A binder for the iron donor protein CyaY faces a problem of mixed chemistry. The site is a stretch of β-sheet where nonpolar and aromatic side chains lie among polar ones, bordered by loops that carry charges of both signs. Covering it means displacing water from all these groups and offering suitable partners in return.

The target sequence is: MLRRRLSGSSVSMTNQEYLHLADACLDRVANWLEGLDPEEVDYSTTDGMVSLDFPDGKKFVLNRQSGNSQMWLAAGVRAWHYNWSPESQAWLDDKDQHELYARIAEVVGEKIGRTVTL

The starting design is a helical minibinder of 73 residues: QLLSSKITEEQRRELRSNFISLEVLLREKKPKPEAVKRLDKIKKAFDSPYIDFNDYLAAQKEIIYLWKKYEER

Co-folded model of the target and the binder:
């Protein structure tokens, strides 16, 4: 179906390129979480998703969304979706262009009550 | 294996994961009855052992629609 993107001179990402970048993103976030105190935030992974678990029973979720080649972050009542920017080499929010890892560090830091960086 | 073919197990797992992510978001939002009906339709789609690629695409588009309708920045 989406092979049309492979045949042109388009700057569009192939599905294979998307999956590679998306899975690298999930791996990086999971590795970062492994370095945090599990009593403050623990995590689990499934195919295409990292779930963050907090002591109050709330969850944040980072998942790939192959349907529109995005990464999605849900953090309580807030949620965002990110496009890969080849120019910036970053996942950028599709409305205000904020960077994904900075937002993850921000919402996790707010939740656990201290500043963290990704 | 495009529009008329069966989906792969990886596609099914991803659809399930995306549905779970949407449920997490919606639990915080108290969705209207119409949104609950749409969630039920998505769940029935990926619970079917016979989901085809057209059903998969429709379910993903519905997940995207509901996420964007209920997201809060």
């Amino acid at each position: 179906m989406l092979r049309r993107r492979l045949s042109g001179s388009s700057v569009s990402m192939t599905n294979q390129e998307y999956l590679h970048l998306a899975d690298a993103c999930l791996d990086r976030v999971a590795n970062w979480l492994e370095g945090l105190d599990p009593e403050e935030v623990d995590y689990s992974t499934t195919d295409g998703m990292v779930s963050l678990d907090f002591p109050d029973g709330k969850k944040f979720v980072l998942n790939r969304q192959s349907g529109n080649s995005q990464m999605w972050l849900a953090a309580g009542v807030r949620a965002w979706h990110y496009n890969w920017s080849p120019e910036s080499q970053a996942w950028l929010d599709d409305k205000d262009q904020h960077e994904l890892y900075a937002r993850i560090a921000e919402v996790v830091g707010e939740k656990i009550g201290r500043t963290v960086t990704l | 294996q495009l529009l008329s073919s069966k989906i792969t197990e990886e596609q099914r797992r991803e659809l399930r994961s995306n549905f779970i992510s949407l449920e997490v978001l919606l639990r915080e939002k108290k969705p209207k009855p119409e949104a609950v009906k749409r969630l039920d339709k998505i769940k029935k789609a990926f619970d079917s052992p016979y989901i085809d690629f057209n059903d998969y695409l429709a379910a993903q588009k519905e997940i995207i629609y509901l996420w964007k309708k209920y997201e809060e920045r």

Every structure and outcome here comes from computation, and none reflects a measured affinity. Each candidate mutates the incumbent, the best binder so far, and its mutations carry forward only if it becomes the new incumbent.

Suppose someone changes Tyr56 to Trp in the binder's third helix. Would that be an upgrade for binding?

Prediction: No, more of a wash, and the starting design stays. Tyrosine only grazes target Ser66, while the larger indole rests against it. Extra contact with this small polar residue appears to be worth little.

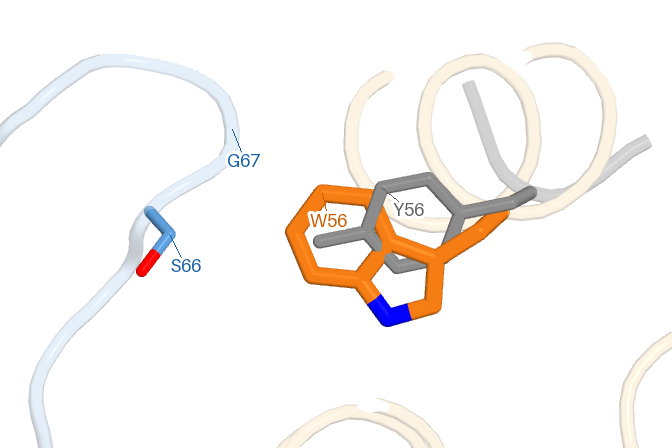
Tyr56 to Trp near target Ser66 and Gly67, with the old side chain gray, the new one orange and target residues blue. Each close-up shows one of several predicted models, with close polar atoms joined by dashes; a bond that most other predictions lack is treated as absent in the text.

How would mutating Glu14 to Leu, in the first helix, affect complex formation?

Prediction: Complex formation is expected to be disfavoured. Glutamate forms a salt bridge with target Arg64 and hydrogen bonds with the backbone and side chain of target Ser66. A leucine side chain can do neither, which may be why this candidate cannot be placed reliably on the target.

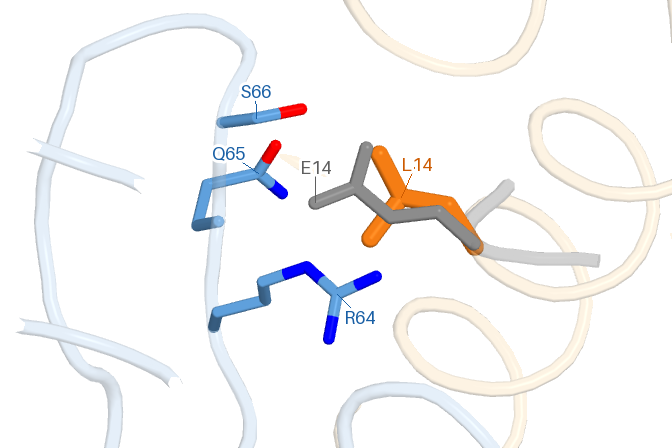
Glu14 to Leu beside target Arg64, Gln65 and Ser66.

Does changing Lys68 to Ile in the third helix, along with Glu71 to Ala in the tail that follows, compromise recognition of the target?

Prediction: Yes, modelled recognition is compromised. In the incumbent, both residues lie against target His81, and Glu71 also hydrogen bonds to it and pairs with target Lys95. The replacements lack polar groups, but with no dependable model of this complex, neither can be singled out.

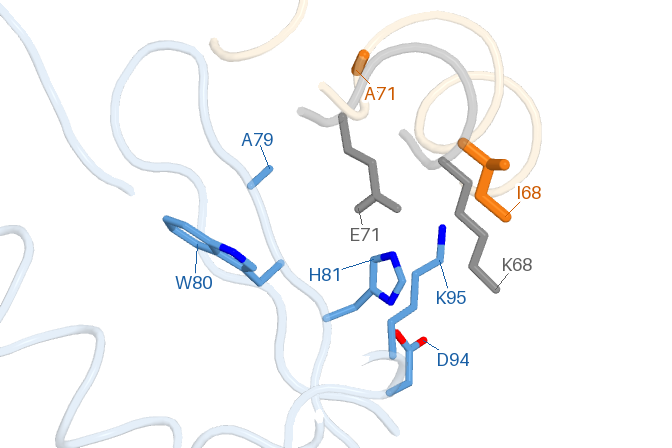
Lys68 to Ile and Glu71 to Ala, overlaid on the incumbent's pose near target His81 and Lys95.

Suppose the mutation is Trp67 to Phe, in the third helix. Would that be an upgrade?

Prediction: Yes, a computed upgrade, and this candidate becomes the incumbent. Tryptophan covers target Trp72, Leu73, Ala74 and Ala79. Phenylalanine keeps all but Leu73, and binder Leu25 gains contact with target Val77. The smaller ring may let the helices settle more comfortably on the sheet.

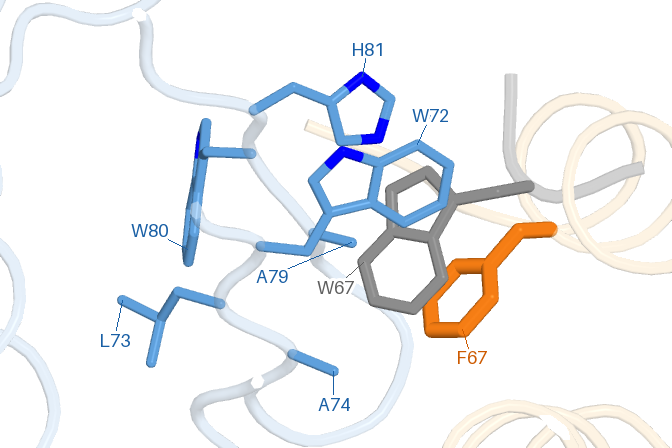
Trp67 to Phe against target Trp72, Leu73, Ala74 and Ala79.

What would changing Arg73 to Tyr, at the binder's C-terminus, do to complex formation?

Prediction: The complex is predicted to be disfavoured. Arginine makes salt bridges with target Asp93 and Asp96, leans on target Lys95 and hydrogen bonds through its backbone to target Arg78. With tyrosine, no convincing arrangement emerges, plausibly because the aspartates lose their positive partner.

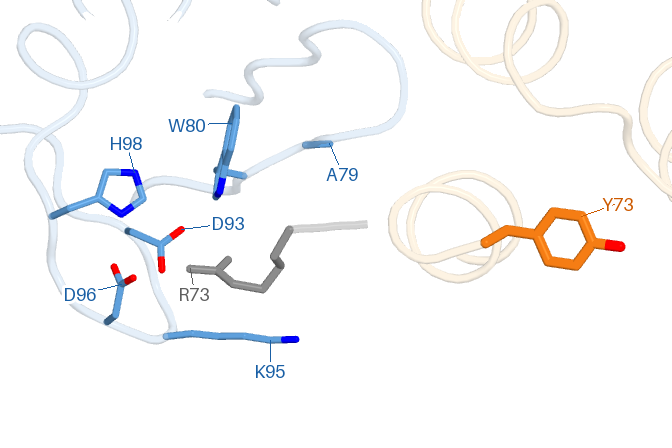
Arg73 to Tyr, overlaid on the incumbent's pose near target Asp93, Lys95 and Asp96.

Do Phe67 to Trp and Tyr70 to Ala, both in the third helix, compromise recognition?

Prediction: Yes, recognition is expected to suffer. Tryptophan keeps phenylalanine's partners and adds target His81, while alanine gives up a faint touch on target Val77. Binder Glu72 also loses its backbone hydrogen bond to that valine. The result fits the earlier preference for phenylalanine, though Ala70 may contribute.

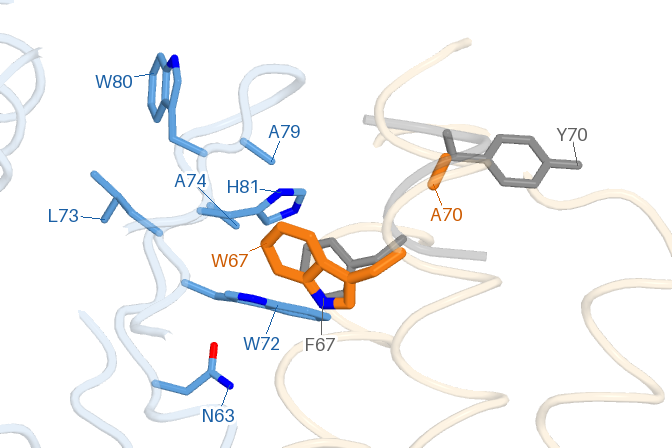
Phe67 to Trp and Tyr70 to Ala, with target Trp72, Ala74, Ala79 and His81.

Suppose the tail receives both Glu71 to Leu and Arg73 to Tyr. Would that be an upgrade?

Prediction: No, a large computed downgrade. Glu71 touches target Ala79 and hydrogen bonds to target His81, while Arg73 pairs with the target's aspartates. The candidate has no trustworthy bound position. Tyr73 is already unfavourable alone, and losing the glutamate probably adds to the cost.

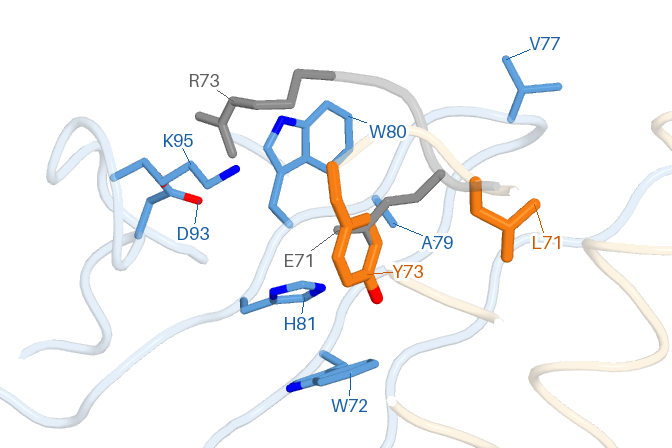
Glu71 to Leu and Arg73 to Tyr, overlaid on the incumbent's pose near target Ala79, His81 and Asp93.

How would complex formation respond to Ser17 to Asn in the first helix, combined with Phe67 to Leu in the third?

Prediction: It is expected to be strongly favoured, and both mutations enter the incumbent. Asparagine keeps serine's hydrogen bond to the backbone of target Asp47 and also reaches target Met49. Leucine stays on target Trp72 but lets go of Ala74 and Ala79. Better packing at position 17, less bulk at 67, or both could account for the gain.

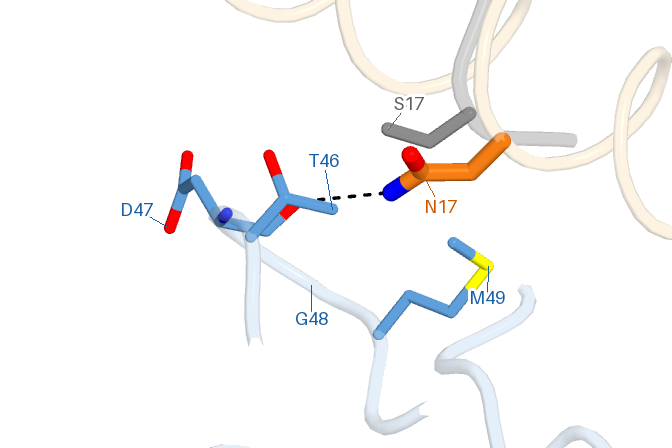
Ser17 to Asn beside target Asp47, Gly48 and Met49.

Does pairing Ile64 to Val in the third helix with Glu71 to Ser in the tail compromise recognition?

Prediction: Yes, modelled recognition is severely compromised. Valine still meets target Trp72, and serine still meets target Ala79, but the hydrogen bond to target His81 disappears. So do those from binder Asn18 to target Gln65 and from binder Glu72 to the backbone of target Ala79. These polar losses are a plausible cause, though either mutation could be responsible.

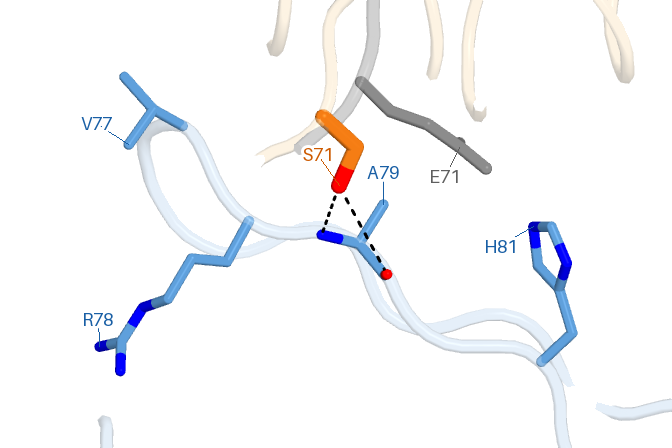
Glu71 to Ser near target Ala79 and His81.

Suppose someone changes Ser4 to Asn in the opening loop and Glu10 to Ala in the first helix. Would that be an upgrade?

Prediction: Yes, a computed upgrade, giving a new incumbent. Neither position is in lasting contact with the target before or after, so the contacts do not explain the gain.

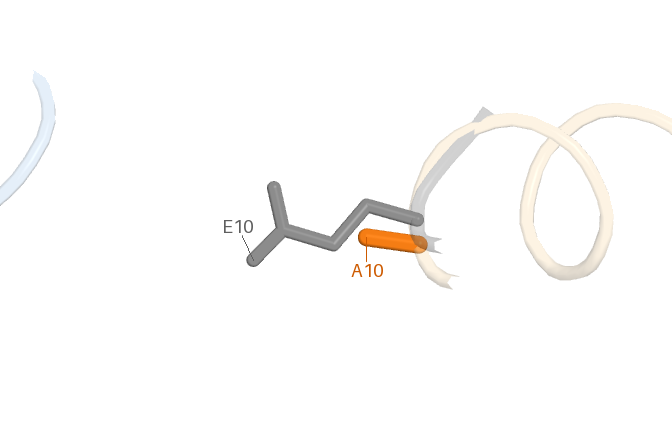
Glu10 to Ala, with no target residue near enough to draw.

What outcome for complex formation would you expect from Asn4 to Ser together with Asn17 to Ala?

Prediction: The complex is predicted to be strongly disfavoured. Position 4 remains out of contact. Alanine sits against target Met49 and Asn63 but cannot make asparagine's hydrogen bond to the backbone of target Asp47. That loss seems the likelier cause, although the reversion at position 4 may share the blame.

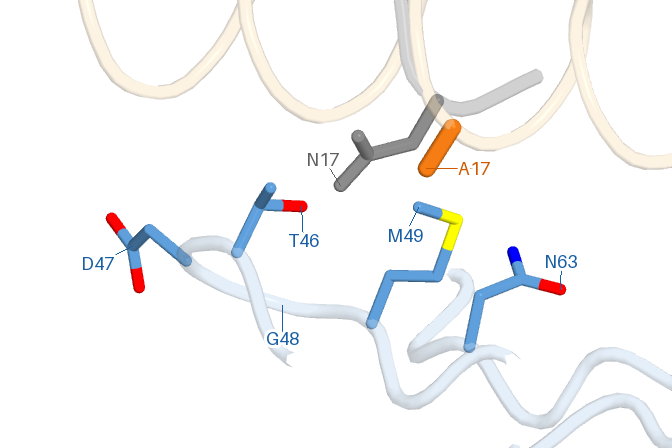
Asn17 to Ala among target Asp47, Met49 and Asn63.

Does Lys68 to Tyr, in the third helix, compromise recognition?

Prediction: No, modelled recognition is about the same, and the incumbent keeps Lys68. Either side chain lies against target Trp72 and His81, which suggests that the positive charge is dispensable here.

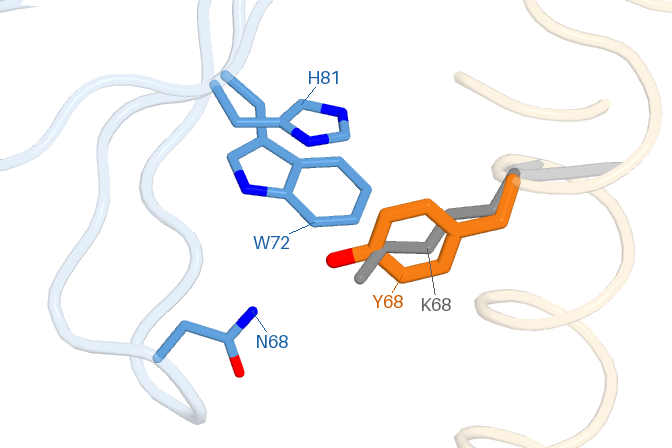
Lys68 to Tyr beside target Trp72 and His81.

Suppose Ile20 to Val in the first helix accompanies Lys68 to Met. Would that be an upgrade?

Prediction: No, a computed downgrade. Valine retains isoleucine's contact with target Met49 but has less nonpolar surface to offer. Methionine at 68 keeps target His81 and loses target Trp72. The contacts do not settle which change is costly.

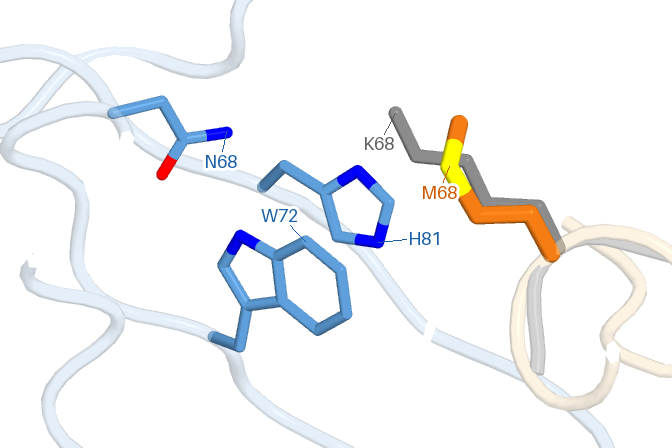
Lys68 to Met near target Trp72 and His81.

How would Glu14 to Asp in the first helix, with Glu72 to Leu in the tail, affect complex formation?

Prediction: It is expected to be heavily disfavoured. Aspartate still hydrogen bonds to the side chain of target Ser66 but no longer to its backbone. Leucine preserves the tail's backbone pairing with target Val77 and Ala79, while binder Arg73 trades target Asp96 for Asp94. Shorter reach at position 14 or a rearranged tail could explain the decline.

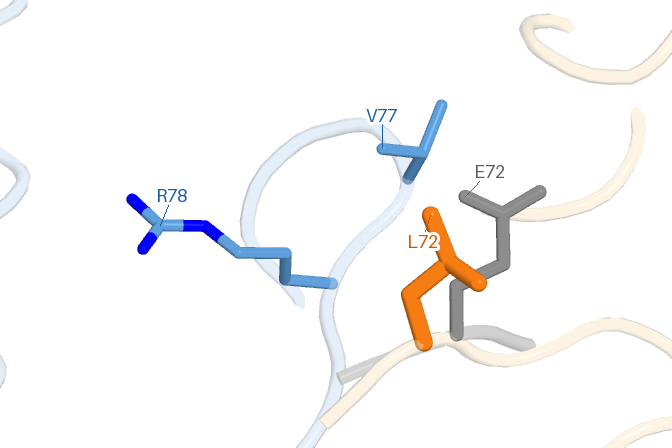
Glu72 to Leu beside target Val77 and Arg78.

Do Arg13 to Asp in the first helix and Glu71 to Lys in the tail compromise recognition?

Prediction: Yes, recognition is expected to fall sharply. Arg13 forms a salt bridge with target Asp47, which an aspartate would probably repel, and Glu71 hydrogen bonds to target His81. With both charges reversed, the model gives no reliable complex, so their separate effects are unknown.

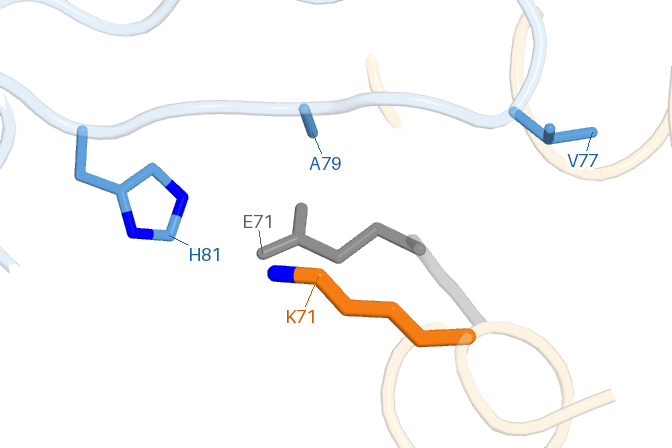
Glu71 to Lys near target Val77, Ala79 and His81.

Suppose Glu71 to Ser is the only mutation. Would that be an upgrade?

Prediction: No, a large computed downgrade. Serine maintains contact with target Ala79 but loses the hydrogen bond to target His81, and the backbone of binder Arg73 switches from target Arg78 to Trp80. This candidate isolates position 71 and suggests that glutamate's length and carboxylate provide something a short hydroxyl side chain cannot.

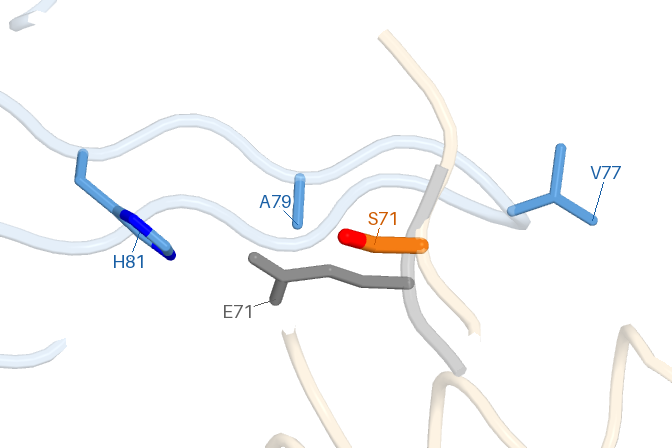
Glu71 to Ser, with target Val77, Ala79 and His81.

What would Arg13 to Asn, combined with Glu72 to Trp, do to complex formation?

Prediction: The complex is predicted to be strongly disfavoured. Asparagine only brushes target Asp47, giving up arginine's salt bridge, and neighbouring binder Glu14 loses its hydrogen bond to the side chain of target Ser66. The new tryptophan keeps the backbone pairing and adds contact with target Arg78, while binder Arg73 again moves from target Asp96 to Asp94. Either end of the interface could be at fault.

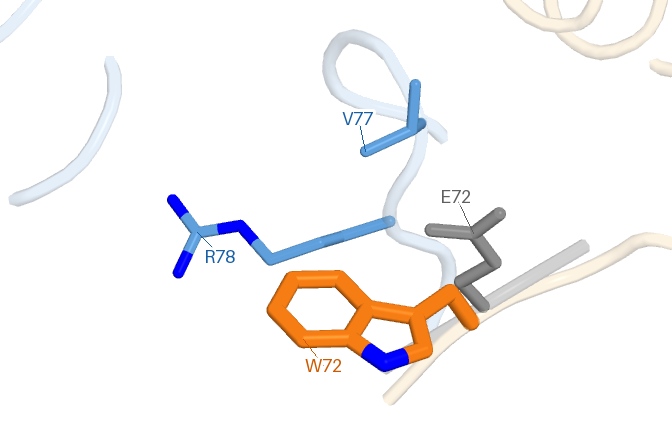
Binder Glu72 to Trp beside target Val77 and Arg78.

Suppose someone changes Leu25 to Pro in the first helix and Leu67 to Phe in the third. Would that be an upgrade?

Prediction: No, a steep computed downgrade. Proline keeps target Val77 and adds Ala74, while phenylalanine extends beyond target Trp72 to Ala79 and His81. However, binder Ile20 loses target Met49, and binder Val24 loses target Lys59. Proline lacks a backbone amide hydrogen and may distort the helix, and renewed bulk at 67 may also hurt.

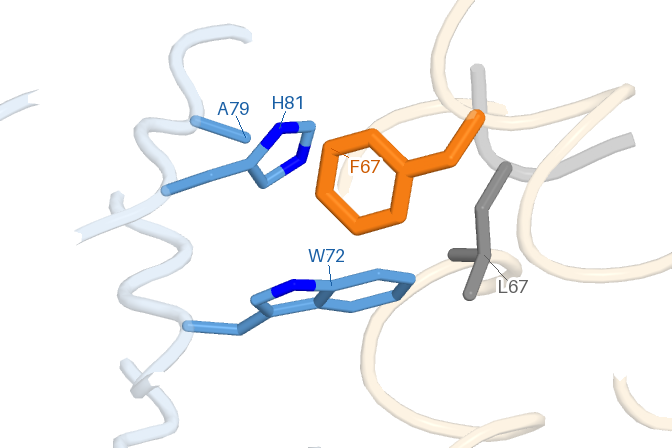
Leu67 to Phe against target Trp72, Ala79 and His81.

Does Ser21 to Ala in the first helix, together with Lys68 to Leu in the third, compromise recognition?

Prediction: No, modelled recognition improves, and this candidate becomes the incumbent. Serine skims target Met49, Val61 and Asn63, whereas alanine skims only Asn63. Leucine touches target Trp72 and His81 more lightly than lysine does, and binder Val24 gains contact with target Val61. That packing, or alanine's preference for helices, may help, but neither mutation is tested alone.

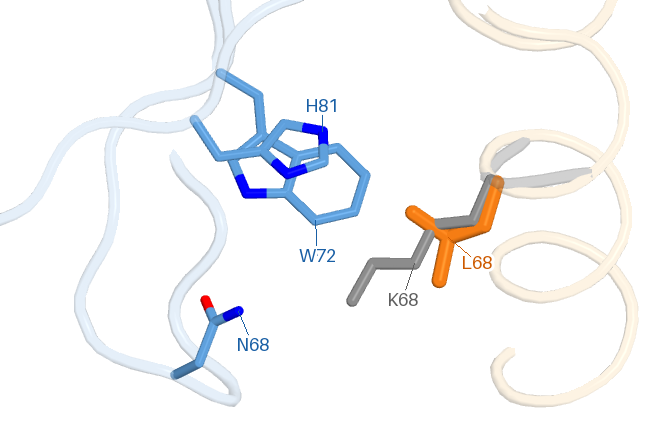
Lys68 to Leu near target Trp72 and His81.

This last incumbent is the best design overall, with a confidently modelled interface and far better predicted binding than the start. It carries Ser4 to Asn, Glu10 to Ala, Ser17 to Asn, Ser21 to Ala, Trp67 to Leu and Lys68 to Leu.

Its sequence is: QLLNSKITEAQRRELRNNFIALEVLLREKKPKPEAVKRLDKIKKAFDSPYIDFNDYLAAQKEIIYLLLKYEER

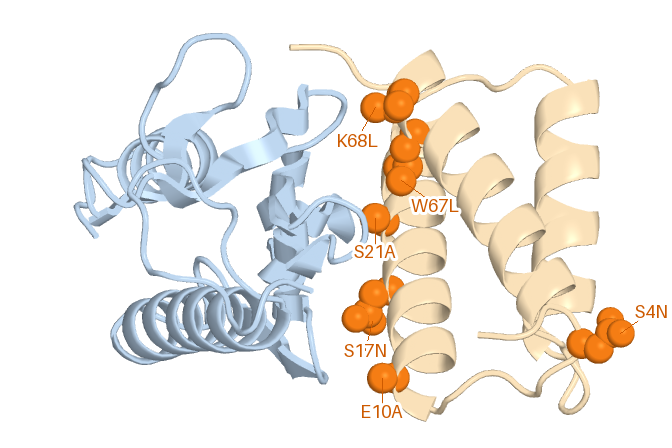
The final complex, with the target pale blue, the binder pale orange and side chains that differ from the start as orange spheres.

For this target, the predictions favour modest nonpolar packing flanked by well-matched polar groups. On the first helix, that means a positive Arg13 for target Asp47, a long, acidic Glu14 for target Ser66, and the amide of Asn17 for the backbone of target Asp47. In the tail, it means Glu71 for target His81, a backbone at position 72 that pairs with target Val77 and Ala79, and a positive Arg73 for target Asp93 and Asp96. The evidence is cleanest for binder positions 14, 71 and 73, each mutated alone. Binder Asn18 and Glu28 add polar contacts whose importance is untested.

Between these anchors, the predictions favour aliphatic side chains: binder Ile20, Val24 and Leu25 over target Met49, Val61 and Val77, and binder Ile64 and Leu67 on target Trp72. Binder position 68 appears to need no charge. They weigh against tryptophan at 67 and against shortening or stripping the polar anchors, and, on the evidence of paired mutations only, against reversing their charges or placing proline in the first helix.